A surface that mixes aromatic and aliphatic side chains with charged groups poses a double problem: a binder must cover the hydrophobic parts while finding partners for the polar atoms it screens from water. The site considered here, formed from the helices, strands and loops of an FRG domain-containing protein from Pseudomonadota, is such a surface.

The target sequence is: MKTRTVTTFAEFVEEVESLSENSDLMLFRGQAKKGNLLPSIARNDPSYDSTEDEKELLKELRRMGSSILPRADMDDWELLVVAQHFGMKTRLLDWTSNPLAALFFACNDWQKGTVYVYALDAMQFLGEPKKGPFETGKTQVIRPNLNNPRIIAQHGWFTAHKFSRKTKKFVPLEKNNEIKTSVLEIKVPEEARPILLKSLERHGVSSRTLFPDLEGLCKYLNWKHANA

The starting binder, a nanobody (VHH), is: QVQLVETGGGLVQPGGSLRLSCTASGFAFRFYIMNWVRQAPGKGLEWLSGISEDGSGTYYVDSVKGRFTISRDNAKNTLYLQMNSLQPDDTAVYFCARMDFSQDNGKARLAYWGQGTQVTVSS

A model of the two together, with the target as the first chain:
């Protein structure tokens, strides 16, 4: 996996433009942790095969059906995206086609220190699902079918991961032999984070543009803390 | 290092008013949504109010709407909460908190907290 460091907005834009010259689809992810490009279900214990737990989750969502689902005829891929929206742990990892949104998520992260934007050259991994999410042999890129205002505002995409029978774990993207050469790491030093947040705001990227449901999100925090 | 220091708490009569302040240091205050949270004796944390980075958006839990006003002064790195018409059930420790965002499900969290200031409304 190749690594670059950026300290200014102009440097970041130049890097993004360079990456995009020969790519039909670039996806970006901002985070505070170096590497460990794993879905939430696998981050704490990638050696645990969560496949049956995730299948049971989808059964429960189908059972709740008409009370919470947008459609009755949703396939397992669509149900995983719904589960992700409800904050459940799945084999999906969040990406965005908007590099400035990823930069915001990296710089705004609560953790101190160097943060990271990962760029994925994604077209060759774009899935046409002939099989369900638990039956594929490879990690795939998927575009959500749901018209969720937050997903739309953030230009949301996913990688759908698998438990590898060969390695007996979920393999991080940056260590996956089929994918790792399509991933670039962009380091953002701690001292650059506020500079970049200022530039992002100047270019119309802030919490208000990425979270159109911001008042609802604040009220959800109250429910979460009251029941913890 | 991120620091949030609340001041302005105290003892007040029912119907009275207090103004809380939160002074921020160690981060670029103007780029973060700021919040007030309270914890009444023997109860969990309750989010009360939030304010956008530039102050243009303000949000309140229904129980304090019309009584509490959140504001910020980005030049002074200070967050405020004006509390009017205070009642005994407003008795709590009041915390200032910084909101952060994650790309995972577009999640938000209150990542840094102050030590709090005590507000007591006696009746």

Residues are numbered sequentially along each chain, not by an antibody scheme. The structures and the direction of every change in binding come from computation, and none has been checked by experiment. Each step edits the best design so far and is compared with it.

The first step combines Met99Tyr and Gln103Glu in CDR3, and the variant ranks far worse than the start. The nanobody adopts a different pose, in which position 99, formerly just brushing target Cys218 and Leu221, lies against target Asp109 and Trp110. Binder Gln103 hydrogen-bonds to the backbone of target Phe28 and Gly30, whereas the glutamate pairs with target Arg43, close to the like charge of Asp94. A carboxylate cannot donate hydrogen bonds as an amide does, which may matter, but either edit could be responsible.

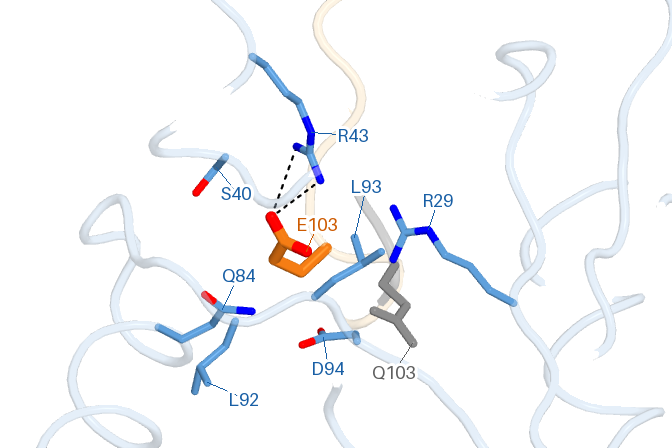
Gln103Glu near target Arg43, Gln84 and Asp94, with the old binder laid onto the new pose, the old side chain gray, the new one orange and target residues blue. In every panel, a dashed line is a polar contact in that particular model; the text follows the consensus of the predictions, so the two can differ.

The next step, Gln103Pro with Asn105Pro in CDR3, gives a far poorer predicted binder, which cannot be placed reliably on the target. The original Asn105 hydrogen-bonds to target Gln84 and, through its backbone, to target Asp94 and Arg150. Two prolines remove both side-chain amides and two backbone NH groups, and probably distort the loop.

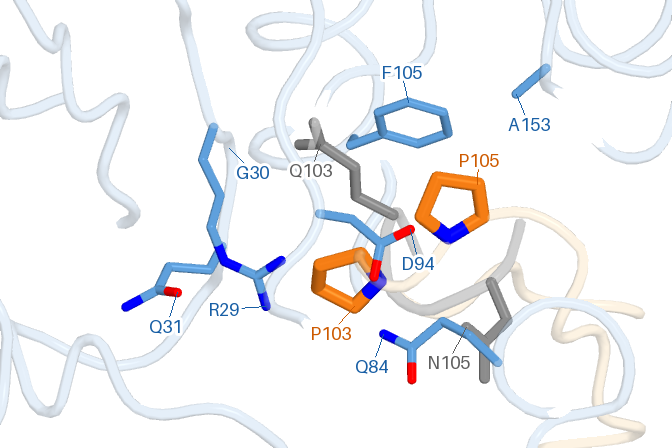
Gln103Pro and Asn105Pro near target Arg29, Gln84, Asp94 and Phe105.

Tyr59Lys in CDR2 with Asp100Lys in CDR3 is predicted to diminish binding. Binder Lys100 gains a salt bridge to target Asp109 but gives up a hydrogen bond to the backbone of target Trp110. Binder Lys59 only grazes target Glu215, where the tyrosine rests on both that residue and Leu214. The new charge pair apparently does not repay these losses.

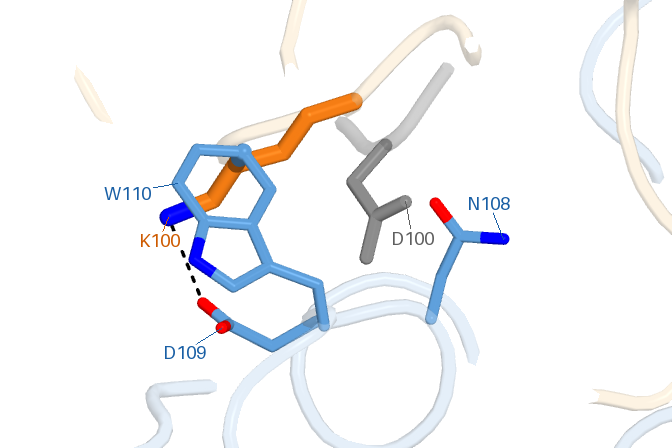
Asp100Lys beside target Asn108, Asp109 and Trp110.

Ile33Leu in CDR1 is predicted to boost binding, and is carried forward. Both isomers touch target Leu214. Elsewhere, binder Met99 settles against target Cys218, while binder Trp47 loses its packing with target Asn222. Moving the branch point of the side chain may let its neighbours fit more comfortably, though the contacts offer no clear explanation.

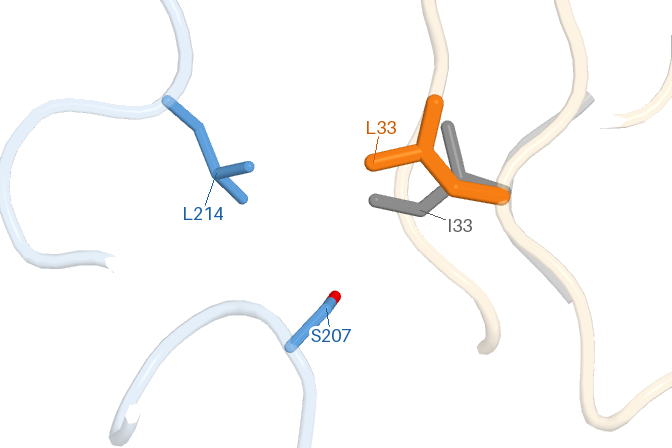
Ile33Leu beside target Ser207 and Leu214.

With Phe31Tyr in CDR1 and Gln103Ala in CDR3, the modelled interface improves, and both edits enter the best design so far. The ring at position 31 stays on target Leu197 and Lys198 and exchanges Pro194 for Glu201. The alanine keeps contact with target Phe105 but forfeits the glutamine's hydrogen bonds. This step alone cannot divide the credit.

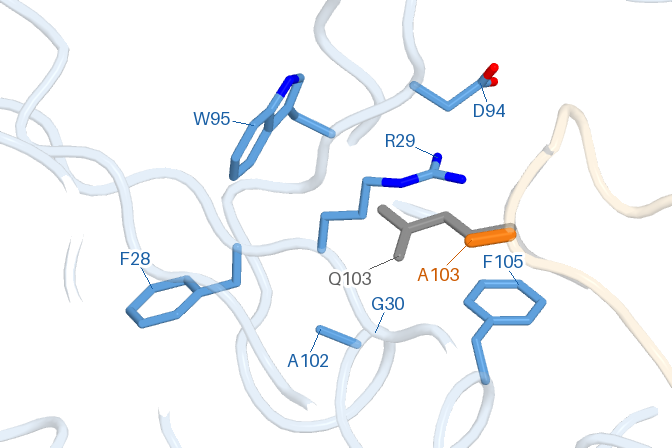
Gln103Ala among target Phe28, Arg29, Gly30 and Phe105.

Asn105Leu in CDR3 ranks worse. Leucine still lies against target Gln84 and His85 and also reaches Phe158, but the asparagine's hydrogen bonds to the first two disappear, as does the backbone bond to target Arg150. Since the two side chains are similar in size, this position seems to reward polar pairing over extra hydrophobic contact.

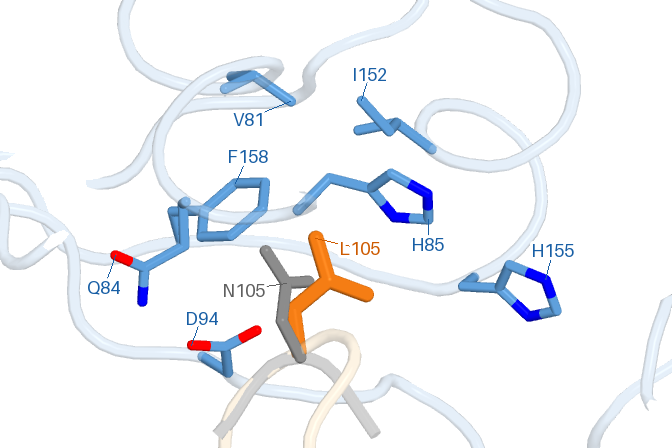
Asn105Leu among target Gln84, His85, Asp94 and Phe158.

The CDR1 reversion Tyr31Phe makes a poorer predicted binder, so tyrosine stays. Both rings meet target Leu197, Lys198 and Glu201, and the contacts therefore do not explain the difference. The edit does isolate the hydroxyl as helpful, perhaps because a polar ring tip suits a patch bordered by charges.

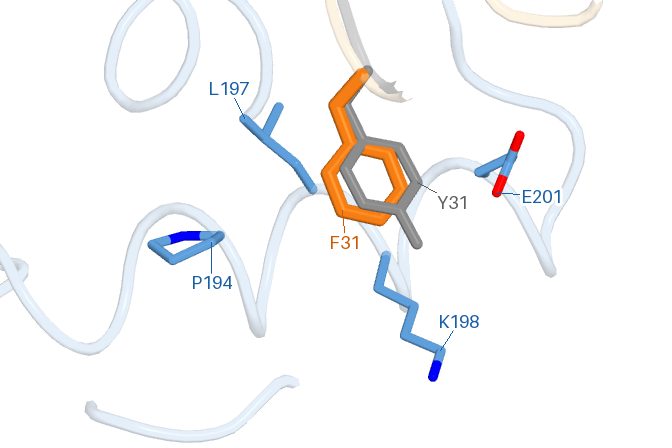
Tyr31Phe against target Pro194, Leu197, Lys198 and Glu201.

Asp104Tyr in CDR3 is predicted to diminish binding sharply. The aspartate forms salt bridges with target Arg29 and Arg43, whereas tyrosine merely leans on Arg29. Removing the charge ends a close approach to target Asp94, but pairing with the arginines appears to be worth much more than that relief.

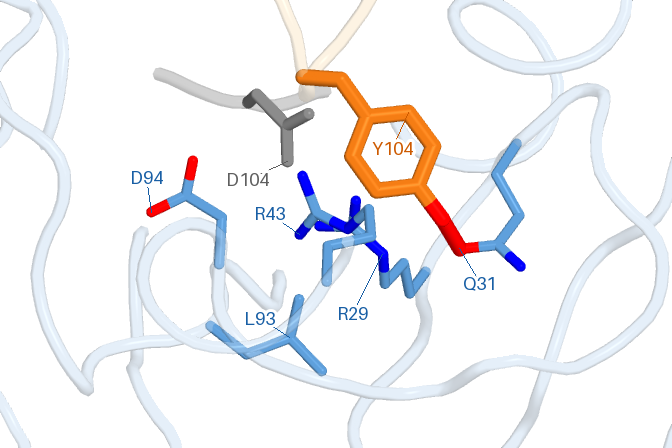
Asp104Tyr near target Arg29, Arg43 and Asp94.

When Asn105Ile and Leu110Phe are made together in CDR3, the modelled interface deteriorates greatly. Isoleucine keeps the backbone bond to target Asp94 and touches Ile151, but abandons Gln84, His85 and Arg150. Binder Leu110 rests on target Leu221, while the phenylalanine finds no stable partner. The polar losses echo those of Asn105Leu, although both edits may contribute.

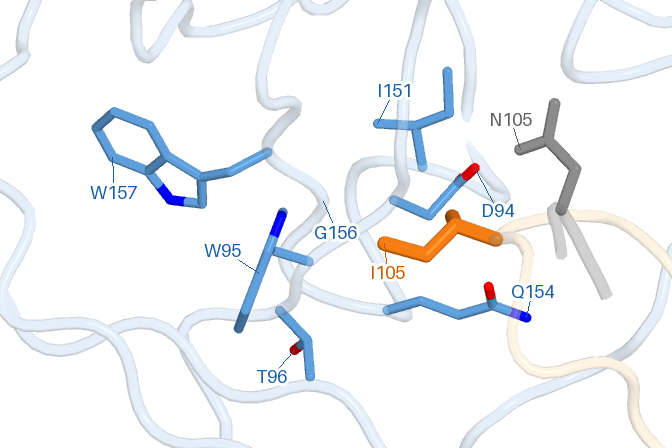
Asn105Ile near target Asp94, Trp95 and Ile151.

Arg30Leu in CDR1 with Leu110Ser in CDR3 ranks far worse, and no dependable binding mode emerges. Leucine cannot replace the arginine's salt bridge to target Glu201, and serine offers little nonpolar surface to target Leu221. Giving up two separate anchors at once is a plausible cause.

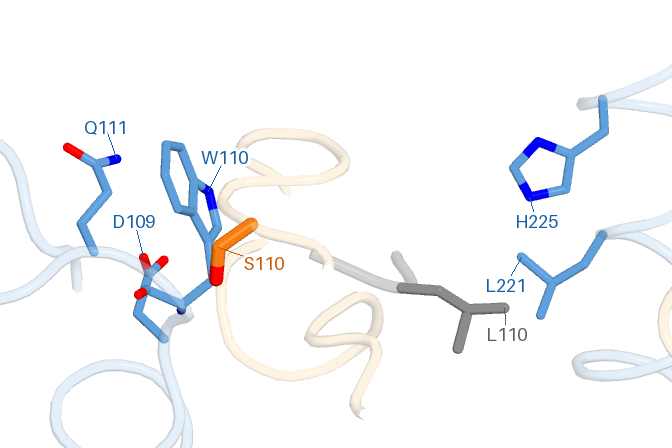
Leu110Ser near target Trp110, Leu221 and His225, with the variant laid onto the earlier design's pose.

The CDR3 pair Ala103Leu and Tyr112Trp yields a much poorer predicted binder. Leucine extends beyond target Phe105 to Arg29, Asp94 and Trp95. The tryptophan, however, loses both the tyrosine's packing against target Trp110 and its hydrogen bond to that residue's backbone. The cost may lie there, in pressing a hydrocarbon against charged residues, or in both.

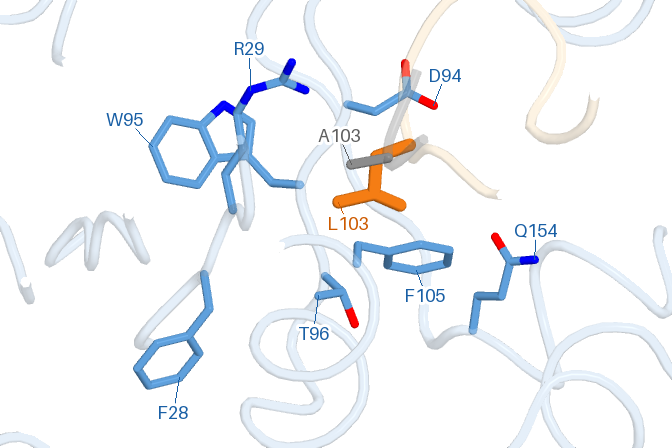
Ala103Leu among target Arg29, Asp94, Trp95 and Phe105.

Arg98Val with Ala103Gln, both in CDR3, ranks better and becomes the best design so far. The arginine hardly reaches target Asp109 and Trp110, whereas valine sits against Trp110, joined now by binder Val2 and Phe27. The restored glutamine recovers its hydrogen bonds to the backbone of target Phe28 and Gly30. Some CDR1 contacts lapse, including that of binder Leu33 with target Leu214. Fuller enclosure of the indole and renewed hydrogen bonding could each explain the gain, and neither edit is tested alone.

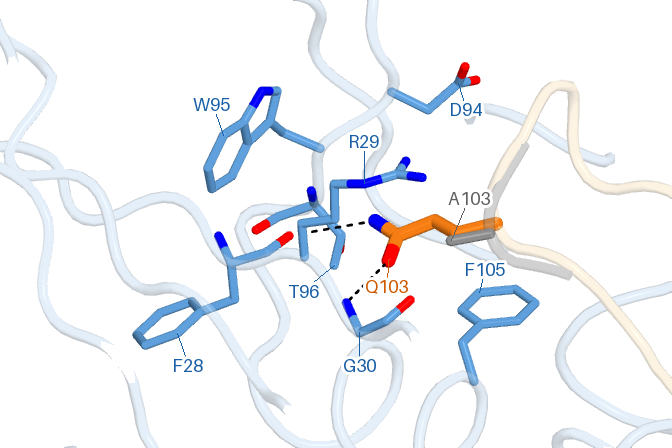
Ala103Gln among target Phe28, Arg29, Gly30 and Phe105.

Gln103Met with Asn105Tyr in CDR3 is predicted to diminish binding. Both side chains touch more of the target, methionine adding Asp94, Trp95 and Thr96, and tyrosine reaching His85, Ile151 and Phe158. Yet the hydrogen bonds of both amides vanish, along with the one from the backbone of binder Gly106 to target Arg150. Broader contact seems a poor substitute for matched polar groups here.

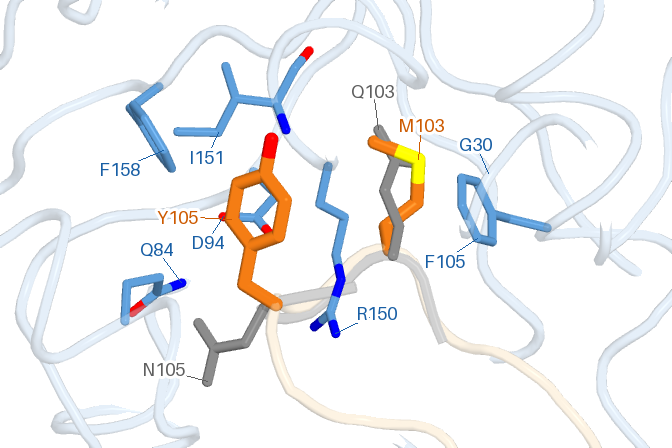
Gln103Met and Asn105Tyr among target Gln84, Asp94, Phe105, Arg150 and Phe158.

Asp100Phe with Gln103Lys in CDR3 ranks far worse, leaving the nanobody without a credible position on the target. Phenylalanine cannot supply the aspartate's hydrogen bond to the backbone of target Trp110, and in the earlier pose lysine would bring a positive charge near target Arg29. Both explanations remain conjecture.

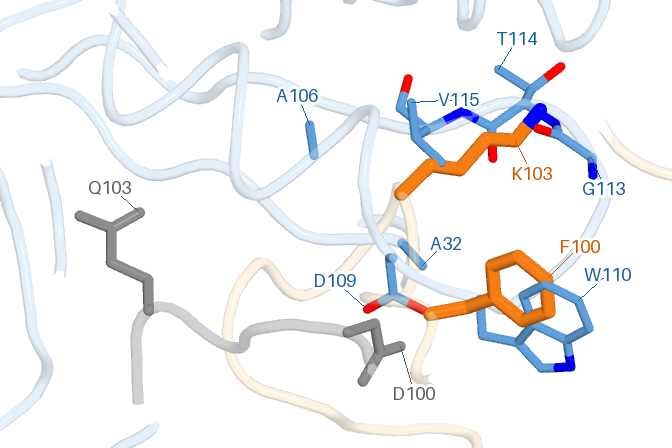
Gln103Lys and Asp100Phe, with the variant laid onto the earlier design's pose and target Ala32, Asp109 and Trp110 drawn.

With Ser56Gln in CDR2 and Phe101Asn in CDR3, the modelled interface deteriorates severely. Binder Phe101 nestles among target Phe104, Phe105, Ser207, Phe211 and Leu214, while the asparagine touches only target Asn108. Position 56 trades a hydrogen bond to target Arg208 for simple contact. Vacating the aromatic pocket is the likelier cause, though the edits are not separated.

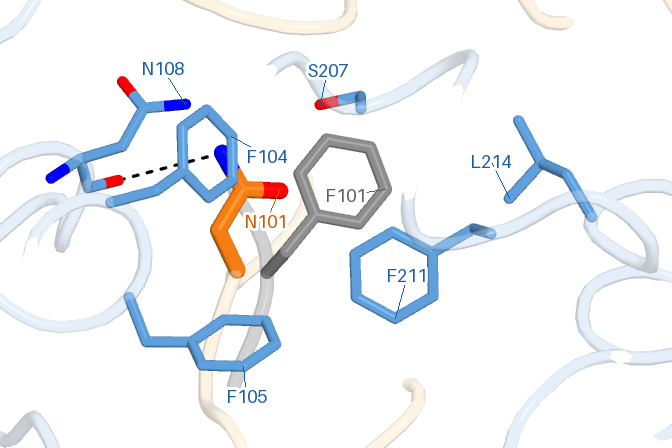
Phe101Asn among target Phe104, Phe105, Asn108, Phe211 and Leu214.

The best design overall carries Phe31Tyr, Ile33Leu and Arg98Val, with its original Gln103 restored, and is a far better predicted binder than the start.

Its sequence is: QVQLVETGGGLVQPGGSLRLSCTASGFAFRYYLMNWVRQAPGKGLEWLSGISEDGSGTYYVDSVKGRFTISRDNAKNTLYLQMNSLQPDDTAVYFCAVMDFSQDNGKARLAYWGQGTQVTVSS

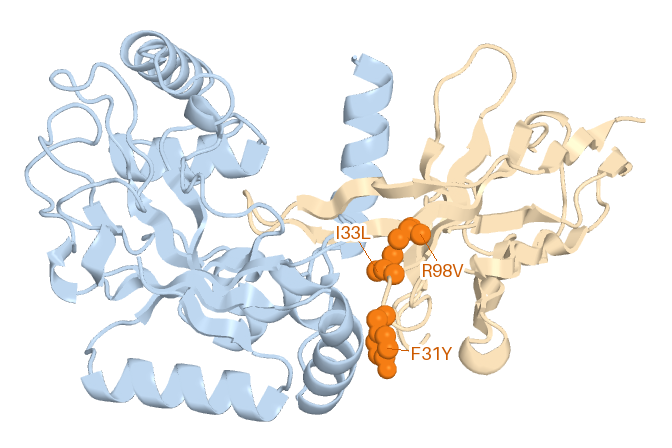
The whole final complex, with the target pale blue, the binder pale orange and the side chains that differ from the start as orange spheres.

The predictions favor a binder whose CDR3 matches each part of this site in kind. The clearest preferences, from single edits, are for a carboxylate at binder position 104, facing target Arg29 and Arg43, and a small amide at 105, beside target Gln84. Paired edits suggest, less directly, an aromatic ring at 101 for the phenylalanine-lined pocket, and Val98, Asp100 and Tyr112 on the binder to surround target Trp110. At binder position 103, glutamine can hydrogen-bond to the target backbone, although alanine is tolerated.

Outside CDR3, the predictions favor tyrosine at binder position 31 and leucine at 33, and are consistent with keeping binder Arg30 opposite target Glu201 and binder Tyr59 over target Leu214. They disfavor prolines at 103 and 105, variants with a charge at 103, and the exchange of CDR3's salt bridges and hydrogen bonds for hydrophobic bulk, even when that bulk touches more of the target.